# Shaping a minibinder for a phage HTH merR-type domain

The binder covers a target surface made of an arginine-bearing helix, neighbouring strands with aromatic and aliphatic side chains, and a lysine-rich loop. The target is an HTH merR-type domain-containing protein from an uncultured Caudovirales phage.

Target sequence: MSESDPVDRLLSELDEYYPGSKKKRRPLNPQARKPKVKEEGTWDSKPQVKTLPNGNVVQLFSAGDFSLALGRPLVTVRLWERKGYIPRAPYRLKSPVVDGVKKPGWRMYSKAMVEATVVAFEARGLIEAPRIDWNRHSDLSIELMETWKKIHSQETN

Starting binder, 94 residues: GKYEEFDDDDVVRVSSKELWKVAKKFAKRFGFKKLIFPIEDDDDDKDIEVLLTKYDPKKGKDIYFVLFEEDGDIEVEEIDERLFKKLEKLVKKQ

The predicted pose of the binder on its target:
């Protein structure tokens, strides 16, 4: 059972939560308390469905879902966004107030954007690559910027 | 940049104060000796990471972890030295 203290939760999972790059591993044990998700590779199992102001309905996915789709650690994908190698998230959930300070809401990505990114990675053999040299793939960054702009426009117009 | 923001009142984020408390407890319990925490910058999407490192005598080398918050969850990941150094540069720029 989960505790209110995050450290106690992490300690209770110590034997199953060996330090690694991927959070969602194949189940170590059917009695494991941590995994709430199904099998690995199921990035699209829990969409957040939203209606845009124009009436269009979109399926949105978290940064965690996106990183799972790319087969990369979440912190790596966060770094890519900061560096400008991939576009910034075009959608956010409501920005909450935390301890009197407004913080940005959760980053969200449409299904089409995630899928297009996977396709672009696959076309370059990058899904299985252990590392991406972004200097050698400046065309990928440009393609993603243009593709997400088109998808976003289609979704929001 | 610009983004569409939805009106959804079930969103949770973790404060930097709480993340730091968790990071200190985590470091104490798992024997990490060096913590690096950025000054929070709340303009834009800057996320907060706590970088942790220690020497692992079994491996005979330093090991590196990042502890961070995403979507209301606090997560921990082991990372290699190259990624740690890249994150450290970002964290220390203020």
């Amino acid at each position: 059972m989960s505790e209110s203290d995050p450290v106690d939760r992490l300690l209770s999972e110590l034997d199953e939560y060996y330090p690694g790059s991927k959070k969602k591993r194949r189940p170590l044990n059917p009695q494991a308390r941590k995994p709430k998700v199904k099998e690995e590779g199921t990035w699209d199992s829990k969409p957040q469905v939203k209606t845009l102001p124009n009436g269009n309905v979109v399926q949105l996915f978290s940064a965690g879902d996106f990183s799972l789709a790319l087969g990369r650690p979440l912190v790596t994908v966060r770094l890519w966004e900061r560096k400008g190698y991939i576009p910034r998230a075009p959608y956010r959930l409501k920005s909450p107030v935390v301890d009197g300070v407004k913080k940005p809401g959760w980053r969200m990505y449409s299904k089409a954007m995630v899928e297009a990114t996977v396709v672009a990675f696959e076309a370059r053999g990058l899904i299985e690559a252990p590392r991406i040299d972004w200097n050698r793939h400046s065309d990928l960054s440009i393609e993603l910027m243009e593709t997400w702009k088109k998808i976003h426009s289609q979704e929001t117009n | 940049g610009k983004y569409e923001e939805f009106d959804d009142d079930d969103v949770v984020r973790v404060s930097s104060k709480e993340l730091w408390k968790v990071a200190k407890k985590f470091a104490k319990r798992f024997g990490f000796k060096k913590l690096i925490f950025p000054i929070e910058d709340d303009d834009d999407d800057k996320d907060i990471e706590v970088l942790l490192t220690k020497y692992d005598p079994k491996k005979g080398k330093d090991i590196y972890f990042v502890l961070f918050e995403e979507d209301g969850d606090i997560e921990v990941e082991e990372i290699d030295e190259r990624l740690f150094k890249k994150l450290e540069k970002l964290v220390k720029k203020q």

All structures and binding outcomes here are computational estimates, and none has been measured. Each candidate adds mutations to the incumbent, the best design so far, and is compared with it. Mutations always refer to the binder.

## The charged helix face

Is the D44L, E49L, F65Y candidate predicted to bind better than the starting design, worse, or the same?

Result: Worse. Binder Glu49 forms salt bridges with target Arg78 and Arg82, whereas leucine only rests against target Val75. The other two new side chains make marginal contact, so the lost charge pairs are the likeliest cause.

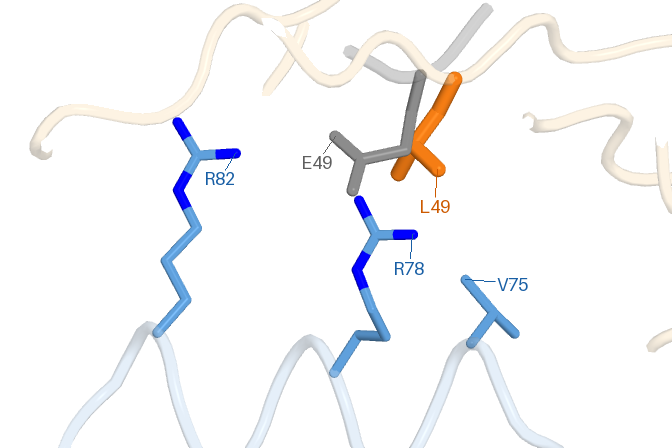
E49L beside target Val75, Arg78 and Arg82, with the old side chain gray, the new one orange and target residues blue. Each close-up shows one of several predicted models, with close polar atoms joined by dashes; the text goes by what most predictions agree on, which may be fewer bonds.

Do D47F and K86P weaken predicted binding?

Result: Yes, greatly. Binder Phe47 lies against target Arg82 and Arg107 but cannot replace the aspartate's salt bridges to Arg78 and Arg107. Binder Pro86 loses contact with target Leu79 and may also distort its own helix.

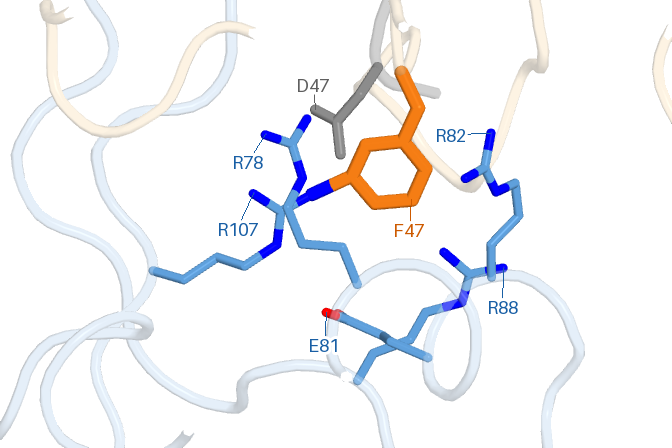
D47F among target Arg78, Arg82 and Arg107.

Is it correct that D7E, K86E and L90E together outperform the incumbent in modelled binding?

Result: Correct; this candidate becomes the incumbent. In the binder's second helix, Glu90 exchanges leucine's packing on target Arg82 for a salt bridge to Lys83 and contact with Leu79. Binder Glu86 still touches target Leu79, while Glu7 loses the bridge to target Lys94. Extra negative charge plausibly suits this basic helix, though no mutation is tested alone.

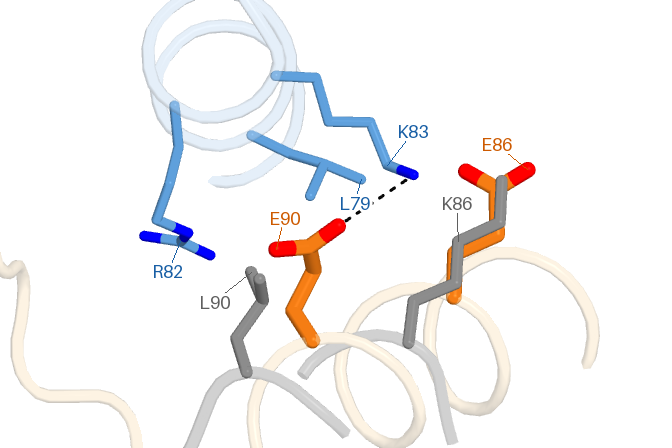
L90E and K86E facing target Leu79, Arg82 and Lys83.

## The strands and their flanking helices

Is the D47W, D71Y candidate worth synthesizing for tighter binding?

Result: No, it is predicted to bind worse. Binder loop residue 71 extends its contact from target Trp106 to Ser62 and Met108. However, binder Trp47 forfeits salt bridges to target Arg78, Arg82 and Arg107, which may outweigh that gain.

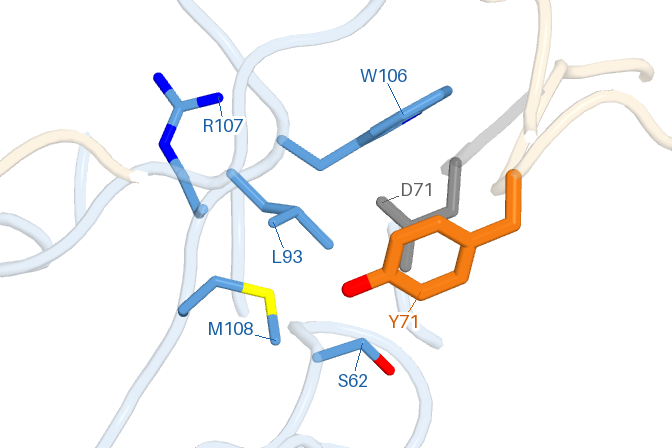
D71Y near target Ser62, Trp106 and Met108.

With E4I and D71F, is computed binding better, worse, or the same?

Result: Better, and both mutations carry forward. Binder Ile4 keeps its strand's backbone hydrogen bonds to target Pro90 and Arg92, and touches His152 in place of Thr156. Binder Phe71 reaches beyond target Trp106 to Ser62, Leu93 and Met108, a largely nonpolar patch that should suit a ring better than an aspartate. The pose also shifts, and either mutation could be responsible.

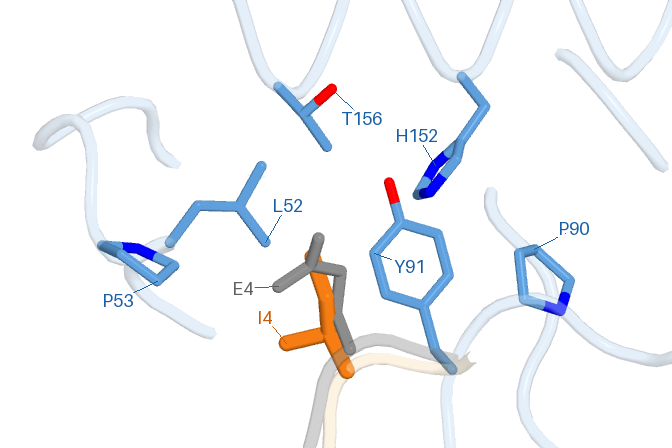
E4I alongside target Pro90, Tyr91, His152 and Thr156.

Are E49Y and R82E expected to weaken binding?

Result: Yes, they are. Binder Glu82 turns a like-charge encounter with target Arg131 into a salt bridge. That apparently fails to compensate for binder Tyr49, which gives up the bridges to target Arg78 and Arg82.

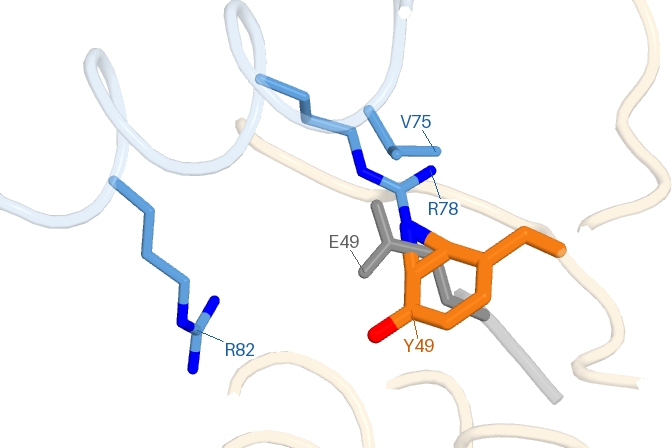
E49Y near target Val75, Arg78 and Arg82.

Is it correct that the V22A, K46Y, E49Y candidate beats the incumbent?

Result: Incorrect; it is predicted to underperform by a wide margin. In the binder's first helix, the smaller Ala22 keeps target Val7 but loses Leu10 and Leu11. Binder Tyr46 gains contact with target Lys103, yet Tyr49 has no stable partner. Lost packing and lost salt bridges may both contribute.

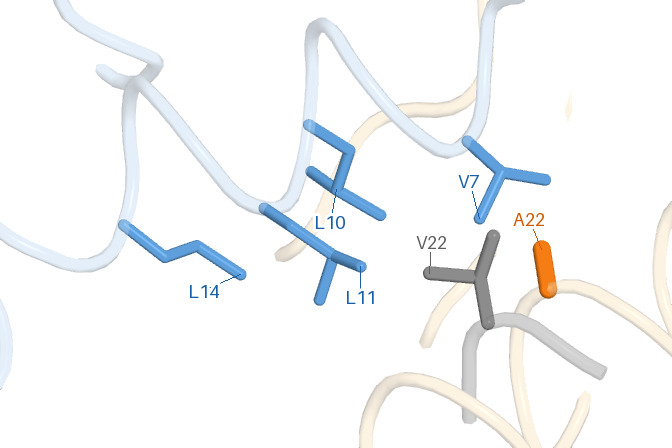
V22A opposite target Val7, Leu10 and Leu11.

Would I4V with R13Y be worth making for higher affinity?

Result: Probably not; predicted binding looks unchanged, and the incumbent stays. Binder Val4 preserves the backbone pairing but no longer reaches target His152. Binder Tyr13 trades hydrogen bonds to target Ser95 and Pro104 for packing against Pro96 and Val98. The effects may be small or may cancel.

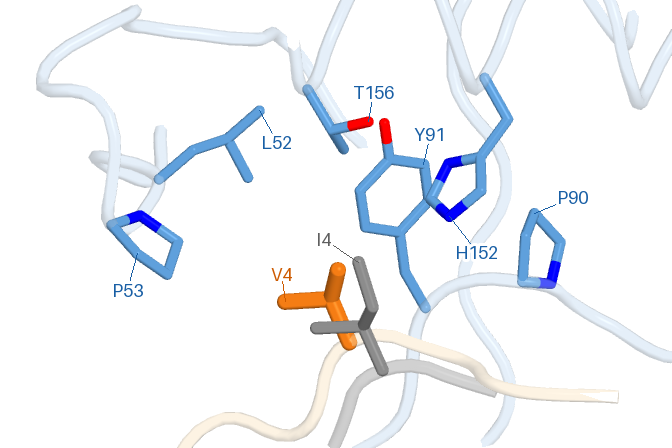
I4V beside target Pro90, Tyr91 and His152.

## The binder's first helix and hairpin

Do E18G, K25H and F65G make predicted binding better, worse, or the same?

Result: Far worse. In the incumbent, binder Lys25 pairs with target Asp8 and touches Val7 and Leu11. The candidate cannot be placed reliably on the target, so its contacts are unknown. Glycines in a helix and a strand may destabilize the binder's fold.

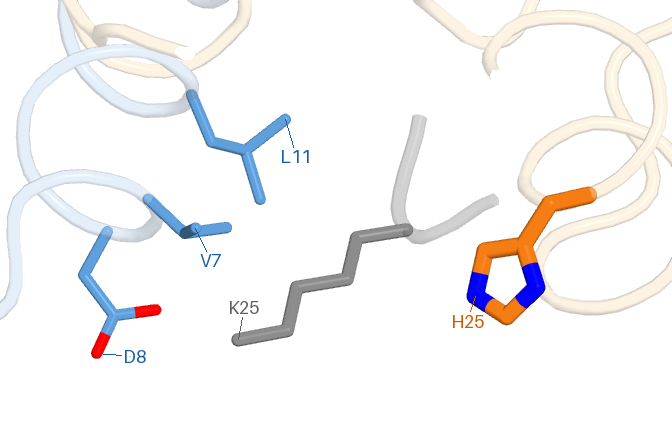
K25H, overlaid on the incumbent's pose, near target Val7, Asp8 and Leu11.

Do E70M and E77Y weaken modelled binding?

Result: Yes, severely. Binder Met70 still meets target Leu74 but lacks the charge to pair with Arg78. On the next binder strand, Tyr77 loses both the contact with target Pro73 and the hydrogen bond to Leu74's backbone. Either loss could matter.

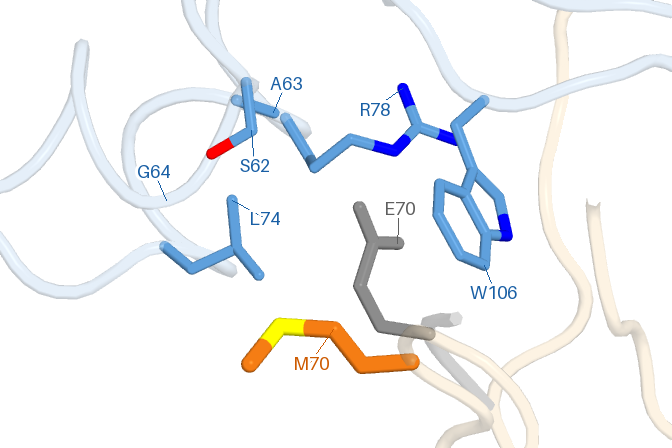
E70M amid target Ala63, Leu74, Arg78 and Trp106.

Is it correct that D73E with E75V outperforms the incumbent?

Result: Correct; predicted binding improves, and this candidate takes over. Binder Val75 settles against target Leu74, where the glutamate had no lasting contact, while binder residue 73 loses only a fleeting touch on target Lys36. The new nonpolar contact is a plausible reason, although the mutations arrive together and the pose moves.

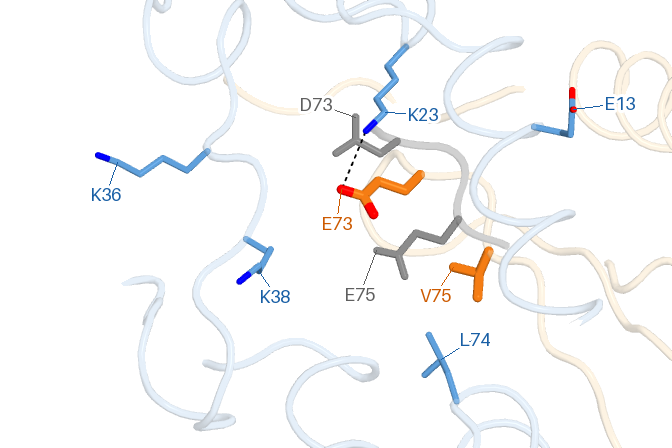
D73E and E75V with target Lys36, Lys38 and Leu74.

Is the F26P, R29K, E78L candidate worth synthesizing for a tighter complex?

Result: No, it is expected to bind far worse. Binder Lys29 gains a salt bridge to target Glu16, and binder Leu78 finds target Leu28. Binder Pro26 retains contact with target Leu14 but may disrupt the first helix. As the pose shifts, binder Phe68 separates from target Val75 and Arg78.

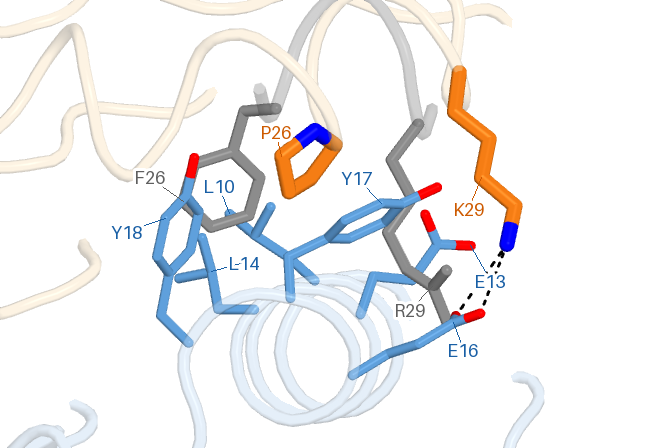
F26P and R29K near target Leu14, Glu16 and Tyr17.

Is the K46Y, E69D candidate better, worse, or the same in computed binding?

Result: Far worse. Binder residue 46 has no stable contact before or after. The shorter binder Asp69 still touches target Trp106 but loses its hydrogen bond to it, and binder Asp47 loses its bridge to target Arg82. Reach may matter, though these changes only partly explain so large a drop.

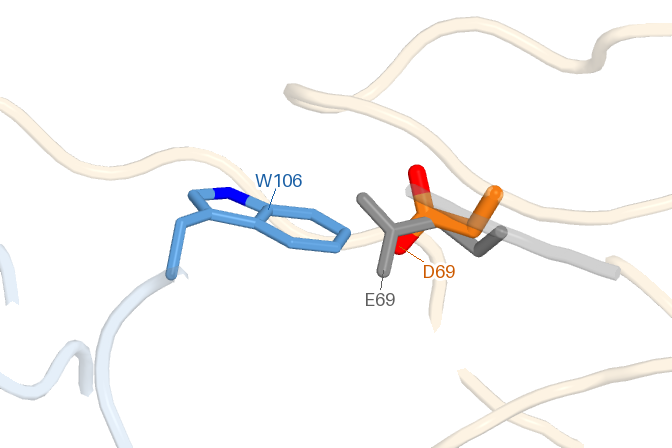
E69D next to target Trp106.

Do R13I, E70D and E77M weaken predicted binding?

Result: Yes, by a large margin. Binder Asp70 keeps its charge yet loses the bridge to target Arg78, suggesting that length matters too. Binder Ile13 and Met77 cannot make their predecessors' side-chain hydrogen bonds to the target backbone, at Pro104 and at Leu74 and Val75 respectively.

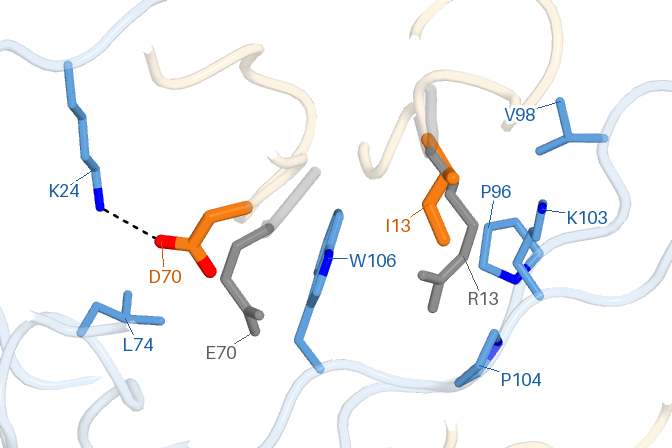
R13I and E70D with target Leu74, Pro96, Pro104 and Trp106.

Is it correct that V12K with E70N improves on the incumbent?

Result: Incorrect; modelled binding is much weaker. Binder residue 12 only grazes target Trp106 in either form. Neutral binder Asn70 keeps target Leu74 but loses Ala63 and the Arg78 salt bridge, making it the stronger suspect.

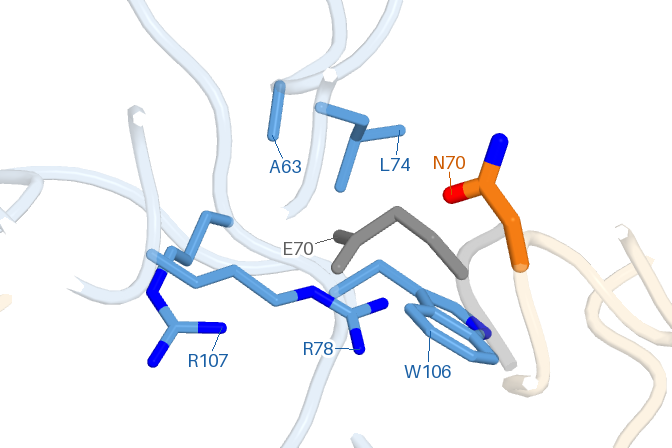
E70N near target Ala63, Leu74 and Arg78.

Is V22A with E70N worth making if the goal is tighter binding?

Result: No, it is predicted to bind far worse. Binder Val22 only brushes target Leu14 in this incumbent, so alanine removes little direct contact. Binder Asn70 again loses target Arg78. The repeated drop points toward E70N without isolating it.

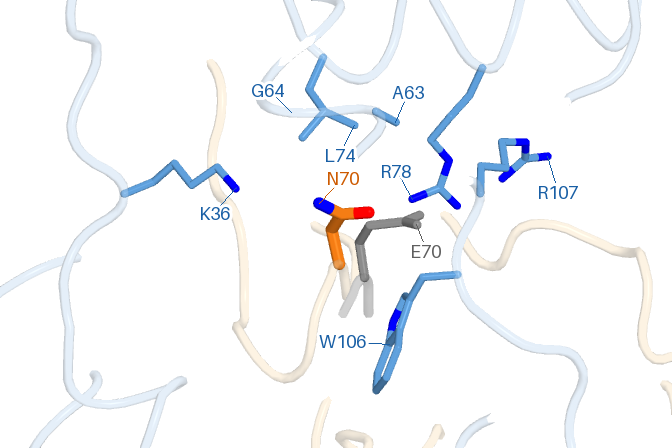
E70N among target Leu74, Arg78 and Trp106.

## The acidic loop and the paired strand

Do E49D and E86H leave predicted binding better, worse, or the same?

Result: Worse. Binder Asp49 holds its bridge to target Arg78 but loses Arg82 and Val75, probably because it is shorter than glutamate. Binder His86 keeps only a faint contact with target Leu79.

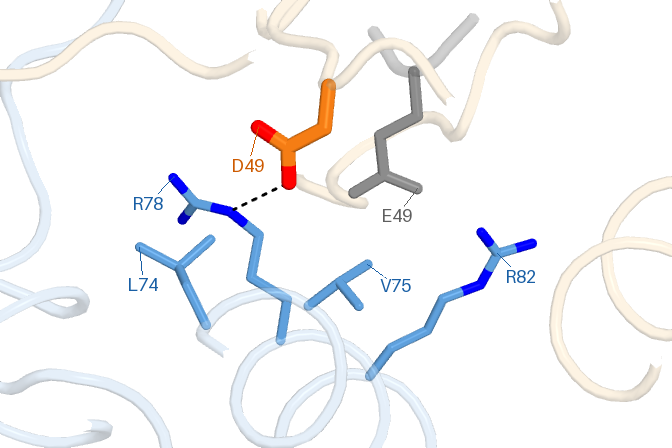
E49D facing target Val75, Arg78 and Arg82.

Do F6L and D80E weaken computed binding?

Result: Yes, sharply. Binder Leu6 preserves the backbone hydrogen bonds to target Arg92 and Lys94 but misses Leu60, which phenylalanine reaches. Binder residue 80 loses just a marginal contact with target Arg131, so poorer filling around binder position 6 seems the likelier cause.

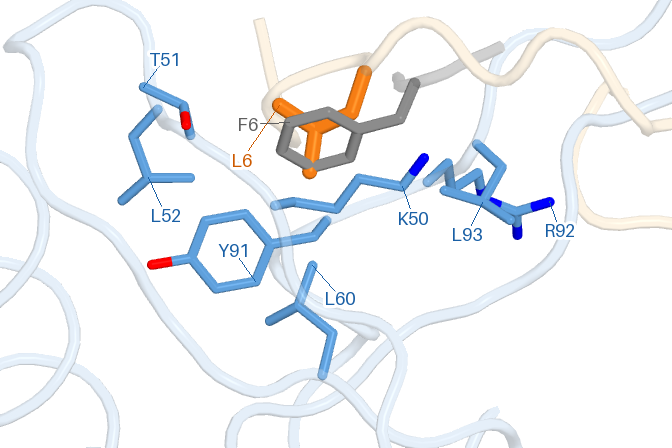
F6L against target Lys50, Leu52, Leu60 and Tyr91.

## The whole interface

The best design carries E4I, D7E, D71F, D73E, E75V, K86E and L90E. Its interface is confidently modelled, and it is predicted to bind far better than the start.

Final sequence: GKYIEFEDDDVVRVSSKELWKVAKKFAKRFGFKKLIFPIEDDDDDKDIEVLLTKYDPKKGKDIYFVLFEEFGEIVVEEIDERLFKELEKEVKKQ

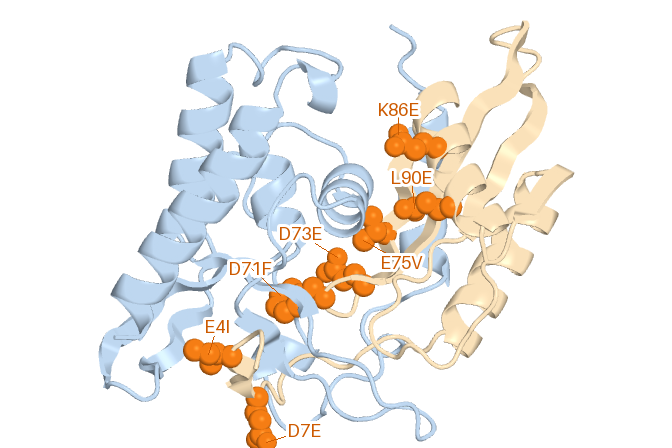
The final complex, with the target pale blue, the binder pale orange and side chains that differ from the start as orange spheres.

The predictions favor a binder that surrounds target Arg78, Arg82 and Arg107 with acids: aspartate at binder position 47 and glutamates at 49 and 70. Favored designs also have glutamate at 69 and 77 for hydrogen bonds, and at 86 and 90 along the basic helix.

Around these charges, the predictions favor nonpolar packing. The binder's first strand pairs with the target backbone, with isoleucine or valine at 4 and phenylalanine at 6. Binder Phe71 covers target Leu93 and Trp106, and binder Val75 meets target Leu74.

They argue against neutralizing the acids at binder positions 47, 49 and 70, shortening Glu49, Glu69 or Glu70, shrinking Phe6, and placing proline or glycine within helices or strands. Because every candidate combines mutations, each of these preferences remains an inference.